Client: The target is a bacterial DUF3024 domain-containing protein: MPAEIAPMTDTERWVVRQAVNERYGREVEIQDVETEIRLHIDDRELTLCPGFYWTDERGCHFVLSKTGDTRYRCMFFWRIRDRFATGREEYDDIGDCVTTLLKMQADEEARRLTGEDASGNA

The starting nanobody, numbered sequentially, is: QVKLQESGGGLVQPGESLTLSCAVSVRVSSVLRLGWYRQAPGKQREMVASILVFGVLPYLDSVKGRFTVSRDNTKNTVKLQMNSLKPEDTAIYYCNAKNERGGEAYHYWGQGTQVTVSS

Structure prediction before any mutation:
Amino acid sequence: MPAEIAPMTDTERWVVRQAVNERYGREVEIQDVETEIRLHIDDRELTLCPGFYWTDERGCHFVLSKTGDTRYRCMFFWRIRDRFATGREEYDDIGDCVTTLLKMQADEEARRLTGEDASGNA
Amino acid sequence: QVKLQESGGGLVQPGESLTLSCAVSVRVSSVLRLGWYRQAPGKQREMVASILVFGVLPYLDSVKGRFTVSRDNTKNTVKLQMNSLKPEDTAIYYCNAKNERGGEAYHYWGQGTQVTVSS
Repeated sequence: MPAEIAPMTDTERWVVRQAVNERYGREVEIQDVETEIRLHIDDRELTLCPGFYWTDERGCHFVLSKTGDTRYRCMFFWRIRDRFATGREEYDDIGDCVTTLLKMQADEEARRLTGEDASGNA
Repeated sequence: QVKLQESGGGLVQPGESLTLSCAVSVRVSSVLRLGWYRQAPGKQREMVASILVFGVLPYLDSVKGRFTVSRDNTKNTVKLQMNSLKPEDTAIYYCNAKNERGGEAYHYWGQGTQVTVSS
């Protein structure tokens, strides 16, 4: 069956909001979005999946998508063409998903600030 | 600099359909957000439908199920399919783009196209 992917629950929203607000020490606006996901590699069309979207003050975009019952994917990017995954294709716990997303972004941001990628981000 | 040109507006009867199109001067896949706003006489401009590079934002409640936003990367356009039109949908419809450079957001607007649904 095509996924009857239920909307994000209040619990899922709360978990993501808490993790994001803790990371930045302030309330961050998190937008609901229908994300375009290729659920299966052989799909001809993308599937609209419930998601959360937010940005930080340094121009990073974060996307977390619900791809099934307790299944999540995520990415972050500064430039539309250079999207970063977190090393796992899918998570079975939204807390693990958002925590890993935030940590991987922080690590990548730190690498950029060492000067190795500073010119490449322009 | 993103330049936007709307087309497809006109006068229709209630229940009819229209397709609005917006020609975009840059690749649509390079723009963070493209979408449609409308403004009726005496009212504030409101977002109707927007498409992000990775997904679709929620539609205005009054148009859900009747309007669909889409993009065509080949023709470099954004479209708004408007079905089951009602007199309340009468407005000037504007194409809008939001992009970011250096952490700053930039908004671009077209000149608008009139949609009139007779009462």

Consultant: Every structure and binding outcome here is a prediction, with no affinity measurement behind it.

Client: The first mutant has phenylalanine in place of Val53, a CDR2 residue resting against the target's Ile80. How does it fare?

Consultant: It ranks lower than the starting design. The ring reaches the target's Met75, Phe77 and Arg83 as well as Ile80, so the contacts alone don't explain the drop.

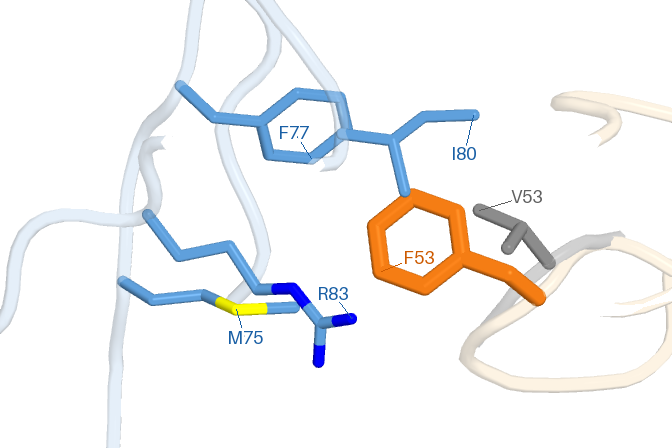
Phenylalanine (orange) in place of Val53 (gray), with the target's Met75, Phe77, Ile80 and Arg83 (blue). The close-ups each come from a single predicted structure, whose polar contacts are dashed; the description keeps to bonds found in a majority of the models.

Client: What about tyrosine in place of Phe54 in CDR2, with lysine in place of Glu104 in CDR3? Phe54 makes a backbone hydrogen bond with the target's Glu36 and lies against its Tyr53, Val63, Met75 and Phe77. Glu104 has no stable partner.

Consultant: Predicted binding is weaker. The nanobody docks differently, with Tyr54 against the target's Ala19, Arg23, Leu102 and Lys103 and a backbone hydrogen bond to Thr99. Lys104 stays free. The largely hydrophobic original site may disfavor a hydroxyl, though neither substitution is isolated.

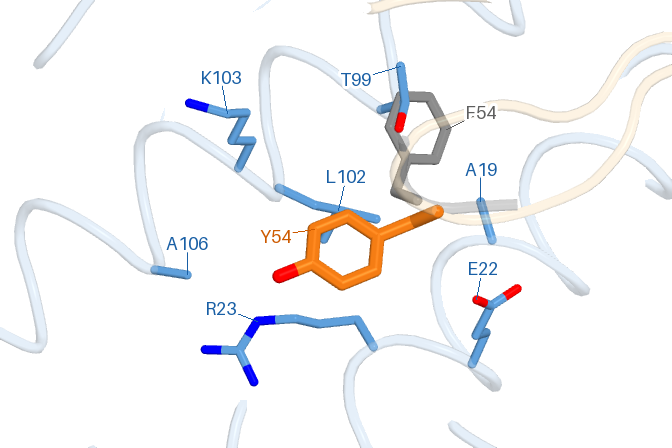
Tyrosine in place of Phe54, with the old binder overlaid on the new pose near the target's Ala19, Arg23, Thr99, Leu102 and Lys103.

Client: And tyrosine in place of Gly55? That CDR2 glycine just brushes the target's Glu34, Thr35 and Glu36.

Consultant: It comes out far behind in the prediction, with no reliable binding pose. There is probably no room for a ring so close to the target's strand.

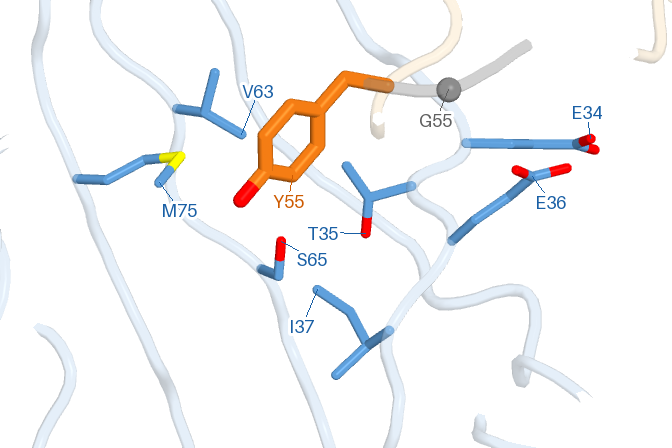
Tyrosine in place of Gly55, with the target's Glu34, Thr35, Glu36 and nearby residues.

Client: Suppose CDR3 has leucine in place of Gly103 and lysine in place of Glu104. Neither original residue keeps steady contact with the target.

Consultant: Predicted affinity increases, and this mutant becomes the incumbent, the design that later substitutions build on. Leu103 leans on the target's Arg58, perhaps using the hydrocarbon part of that side chain, while Lys104 finds no partner. That points to the leucine without proving it responsible.

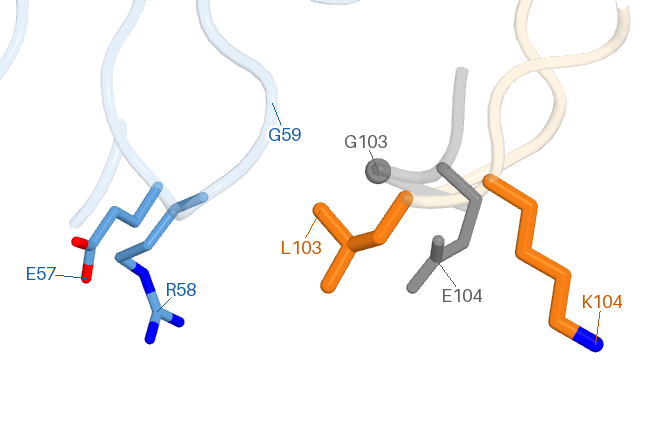
Leucine in place of Gly103 and lysine in place of Glu104, with the target's Glu57, Arg58 and Gly59.

Client: Next is phenylalanine in place of Ser30 in CDR1, with lysine in place of Pro58 in CDR2. The serine grazes the target's Ile80, and the proline sits against its Asp32.

Consultant: This is a better predicted binder, and both substitutions are kept. Phe30 meets the target's Arg81, and Lys58 hydrogen-bonds to the backbone of its Asp32.

CDR2 also resettles. The backbone bond to the target's Glu36 passes from Phe54 to Gly55, Val53 gains the target's Phe77, and Phe54 trades the target's Tyr53 and Val63 for Arg83. Removing proline may free the loop to fit the strand better, but the credit can't be divided.

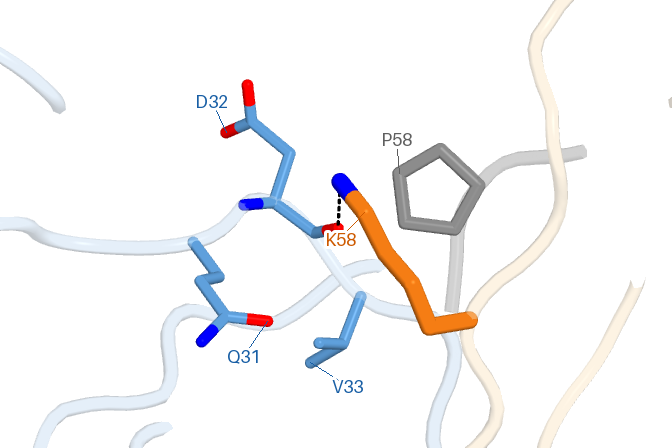
Lysine in place of Pro58, with the target's Gln31, Asp32 and Val33.

Client: Ile51 in CDR2 hardly reaches the target's Glu36. What does arginine in place of Ile51 do?

Consultant: The ranking is essentially unchanged, so isoleucine stays. Arg51 forms a salt bridge with that glutamate, but the cost of stripping water from both charges may cancel the gain.

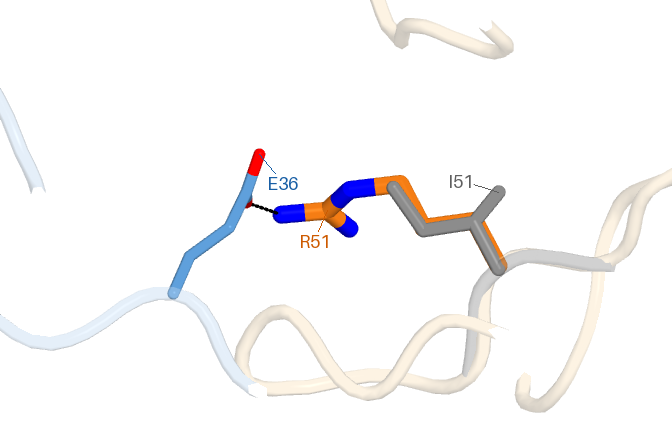
Arginine in place of Ile51, with the target's Glu36.

Client: How about arginine in place of Val56, which nestles against the target's Val33 and Val63 from CDR2?

Consultant: Predicted binding is far weaker, and no convincing complex emerges. A long, charged side chain probably can't be accommodated against those valines.

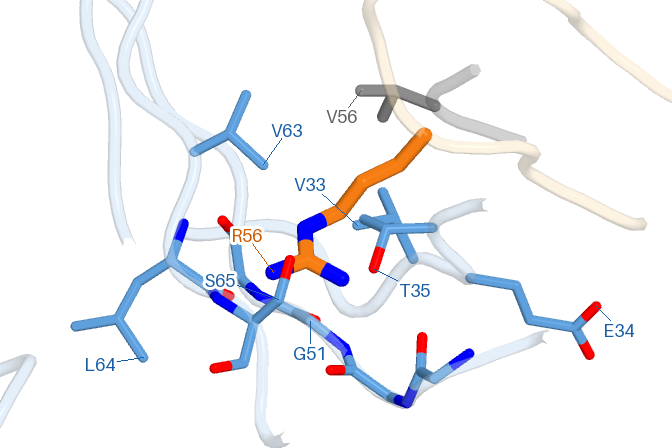
Arginine in place of Val56, overlaid on the earlier pose near the target's Val33, Thr35 and Val63.

Client: And alanine in place of Leu57? This CDR2 leucine pairs its backbone with the target's Glu34 and lies across both Glu34 and Glu36.

Consultant: That mutant ranks far lower, and its pose is uncertain. Alanine could make the same backbone bond, so the lost side-chain packing is the likely cause.

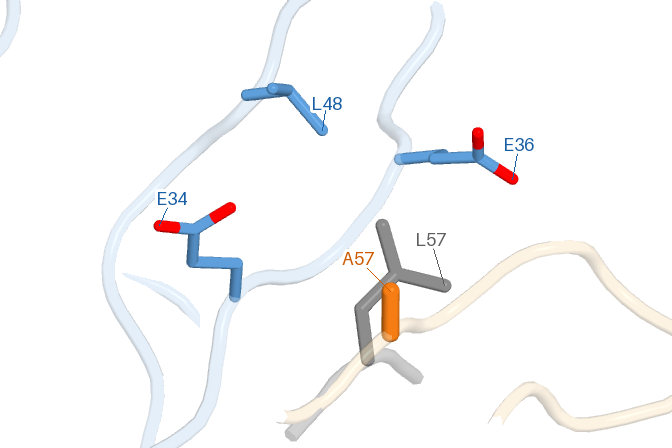
Alanine in place of Leu57, overlaid on the earlier pose with the target's Glu34, Glu36 and Leu48.

Client: Consider phenylalanine in place of Val31 in CDR1, plus lysine in place of Gly55. The valine skims the target's Ile80, and the glycine holds the backbone bond to its Glu36.

Consultant: Predicted affinity decreases sharply, with no dependable pose. As with the earlier tyrosine, a side chain at position 55 may obstruct backbone pairing, although Phe31 could contribute.

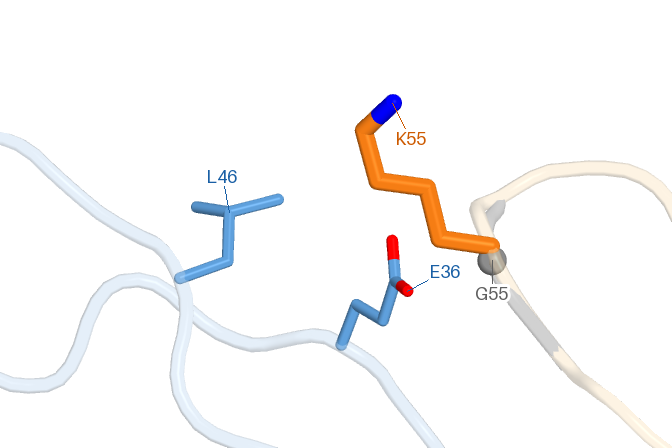
Lysine in place of Gly55, with the target's Glu36 and Leu46.

Client: What happens with aspartate in place of Leu52, the CDR2 residue lying against the target's Tyr53?

Consultant: It is a much poorer predicted binder and can't be placed with confidence. Presumably a short, charged group is ill suited to covering that aromatic ring.

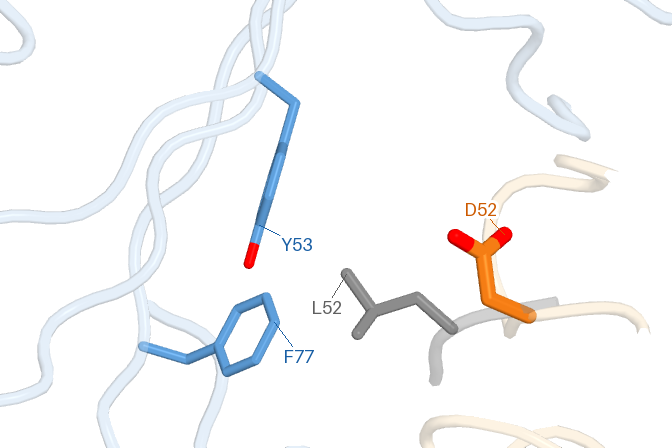
Aspartate in place of Leu52, with the target's Tyr53 and Phe77.

Client: Lys58 hydrogen-bonds to the backbone of the target's Asp32. What about phenylalanine in place of Lys58?

Consultant: It comes out ahead in the prediction and becomes the incumbent. The ring settles against the target's Gln31, Val33 and Tyr53, and the binder's Val56 picks up the target's Thr35. Covering that surface seems worth more than the hydrogen bond.

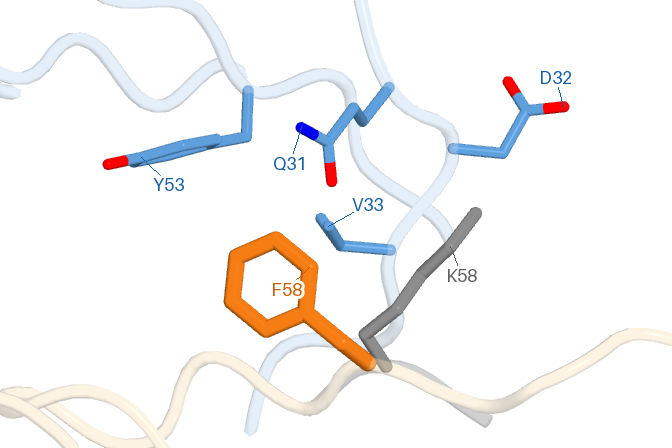
Phenylalanine in place of Lys58, with the target's Gln31, Asp32, Val33 and Tyr53.

Client: Now take serine in place of Leu57, which still spans the target's Glu34 and Glu36.

Consultant: Predicted binding is weaker. Ser57 keeps the backbone bond to Glu34 but loses the packing, again suggesting that this position needs bulk.

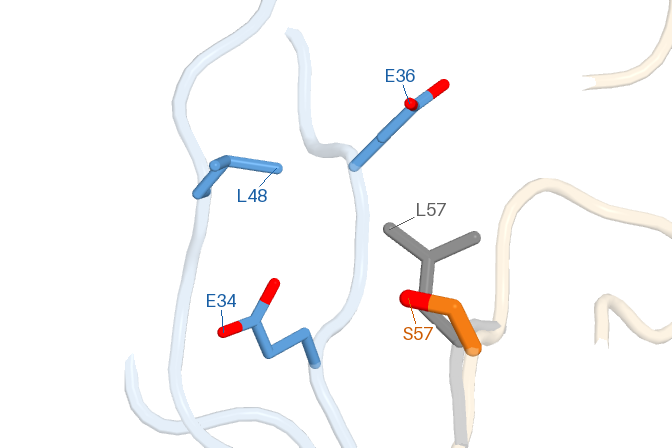
Serine in place of Leu57, with the target's Glu34, Glu36 and Leu48.

Client: And lysine in place of Leu57 with serine in place of Phe58? The leucine covers those same glutamates, and the ring covers the target's Gln31, Val33 and Tyr53.

Consultant: The pair ranks far lower. Lys57 keeps the backbone bond and both touches and salt-bridges the target's Glu36, but Ser58 scarcely reaches its Gln31 and Val33. Losing the ring is a plausible cause, though the lysine may share the blame.

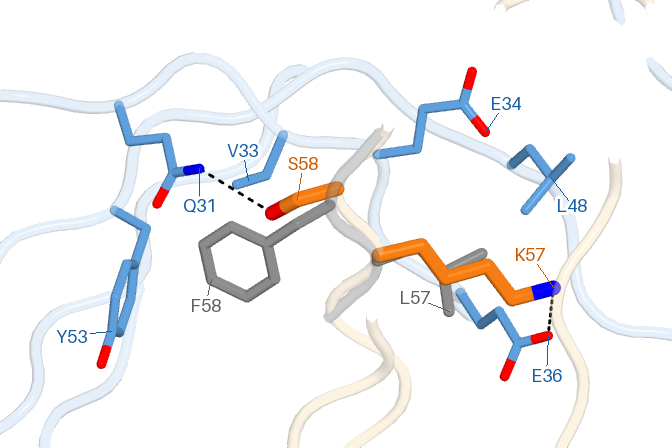
Lysine in place of Leu57 and serine in place of Phe58, with the target's Gln31, Val33, Glu34, Glu36 and Tyr53.

Client: What of histidine in place of Val56 with asparagine in place of Phe58? The valine contacts the target's Val33, Thr35 and Val63, beside the ring's patch.

Consultant: This falls far behind in the prediction, without a trustworthy pose. Both substitutions put polar groups on largely hydrophobic surface, and either might be enough to disrupt it.

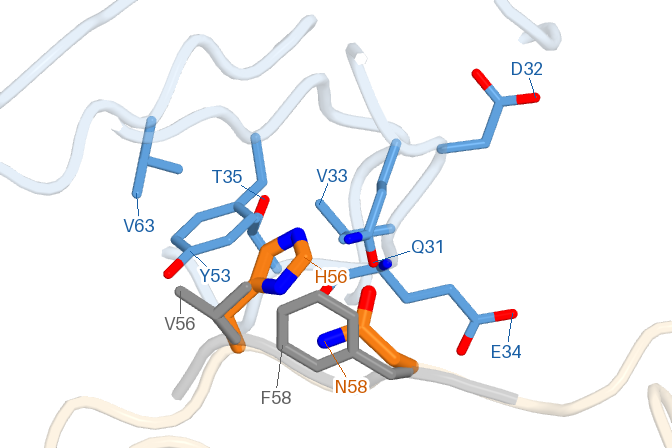
Histidine in place of Val56 and asparagine in place of Phe58, overlaid on the earlier pose with the target's Gln31, Val33, Thr35, Tyr53 and Val63.

Client: In the incumbent, Phe30 only brushes the target's Ile80 and Arg81. How does glutamate in place of Phe30 compare?

Consultant: It ranks about level, and phenylalanine is retained. Glu30 forms a salt bridge with that arginine, which may simply replace one marginal contact with another.

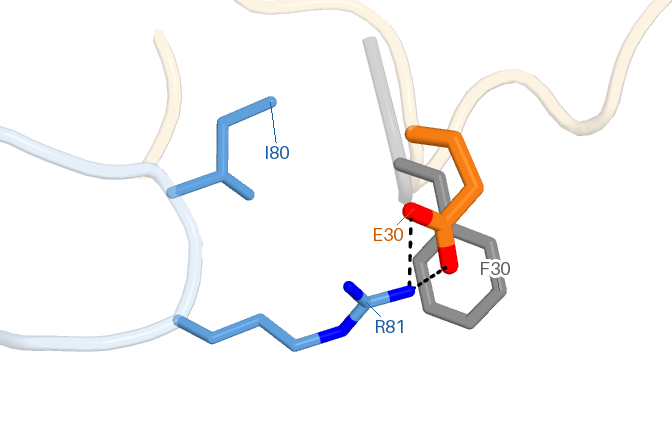
Glutamate in place of Phe30, with the target's Ile80 and Arg81.

Client: And histidine in place of Glu100, the CDR3 residue that hydrogen-bonds to the target's His61?

Consultant: Predicted affinity decreases. His100 makes no lasting contact, and the binder's Leu103 loses the target's Arg58 too. The glutamate's bond probably helps hold CDR3 in position.

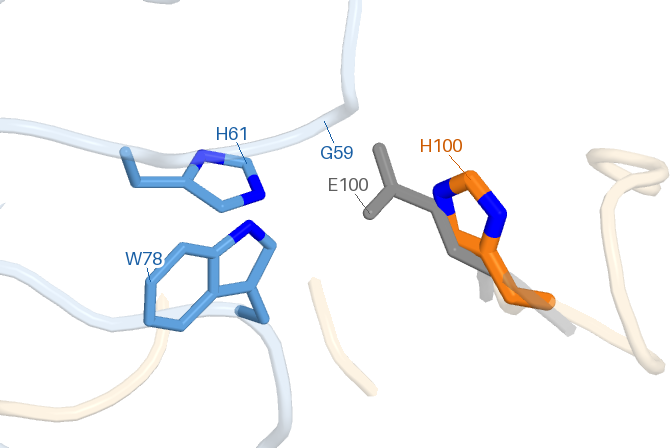
Histidine in place of Glu100, with the target's Gly59, His61 and Trp78.

Client: Another mutant has tryptophan in place of Ile51 and tyrosine in place of Leu57. The isoleucine grazes the target's Glu36, while the leucine lies over Glu34 and Glu36.

Consultant: Predicted binding is about the same, so the incumbent stands. Trp51 remains on the fringe. Tyr57 preserves the backbone bond and packing, reaches the target's Leu48 and hydrogen-bonds to its Glu36. Another large residue thus seems acceptable here, though the extra contacts bring no net gain in this pairing.

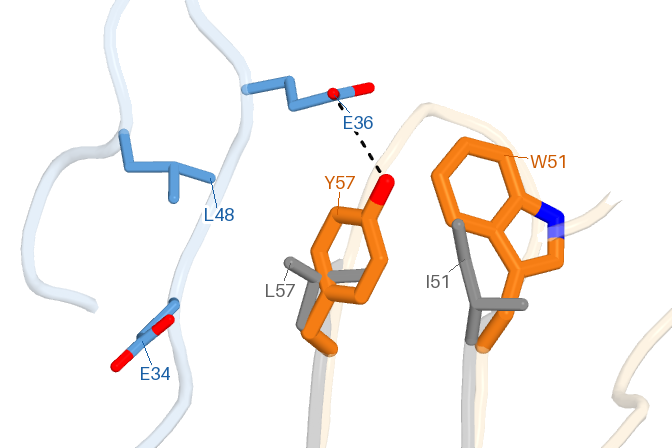
Tyrosine in place of Leu57 and tryptophan in place of Ile51, with the target's Glu34, Glu36 and Leu48.

Client: What about histidine in place of Val56 with glutamine in place of Leu103? The valine sits among the target's Val33, Thr35 and Val63, and the leucine on its Arg58.

Consultant: It is a far poorer predicted binder, with no well-defined pose. Gln103 may play a part, but each mutant with a larger, more polar residue at position 56 fares this way, suggesting a tight hydrophobic site.

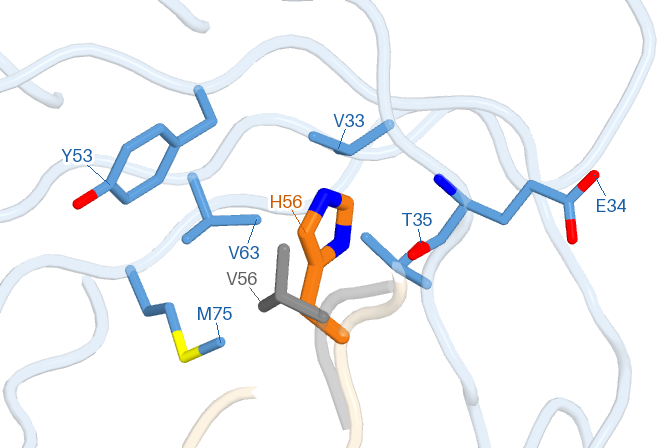
Histidine in place of Val56, overlaid on the earlier pose with the target's Val33, Thr35 and Val63.

Client: Which design ranks highest overall?

Consultant: The one carrying Phe30, Phe58, Leu103 and Lys104. It ranks far above the start, with a confidently predicted interface: QVKLQESGGGLVQPGESLTLSCAVSVRVSFVLRLGWYRQAPGKQREMVASILVFGVLFYLDSVKGRFTVSRDNTKNTVKLQMNSLKPEDTAIYYCNAKNERGLKAYHYWGQGTQVTVSS

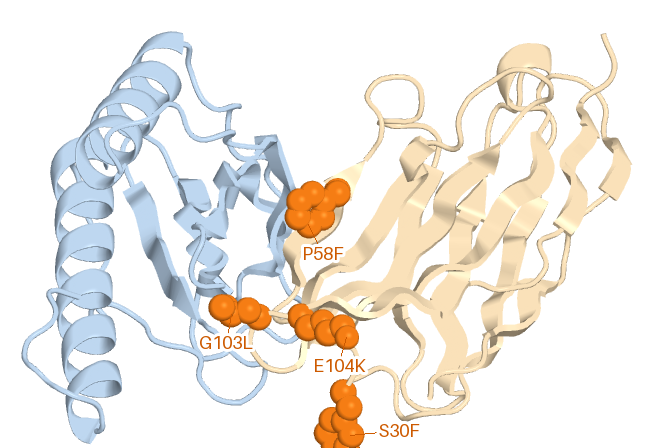
The final complex, with the target pale blue, the binder pale orange and side chains that differ from the start as orange spheres.

Client: So what does this target want from a binder?

Consultant: The predictions favor a CDR2 that pairs with the target's strand, the backbones of Gly55 and Leu57 bonding to its Glu36 and Glu34. They favor glycine at binder position 55, a compact hydrophobic residue at 56, a bulky one at 57 and an aromatic ring at 58.

Nearby, the binder's Leu52 covers the target's Tyr53, while Leu32, Val53 and Phe54 gather on the target's Phe77 and Ile80. In CDR3, the favored arrangement has Glu100 bonding to the target's His61 and Leu103 resting on its Arg58.

The predictions argue against enlarging binder positions 53 or 55, shrinking 57, or putting polar or charged groups on the hydrophobic contacts. New salt bridges at the rim bring no clear predicted gain, so backbone pairing and well-fitted nonpolar packing come first.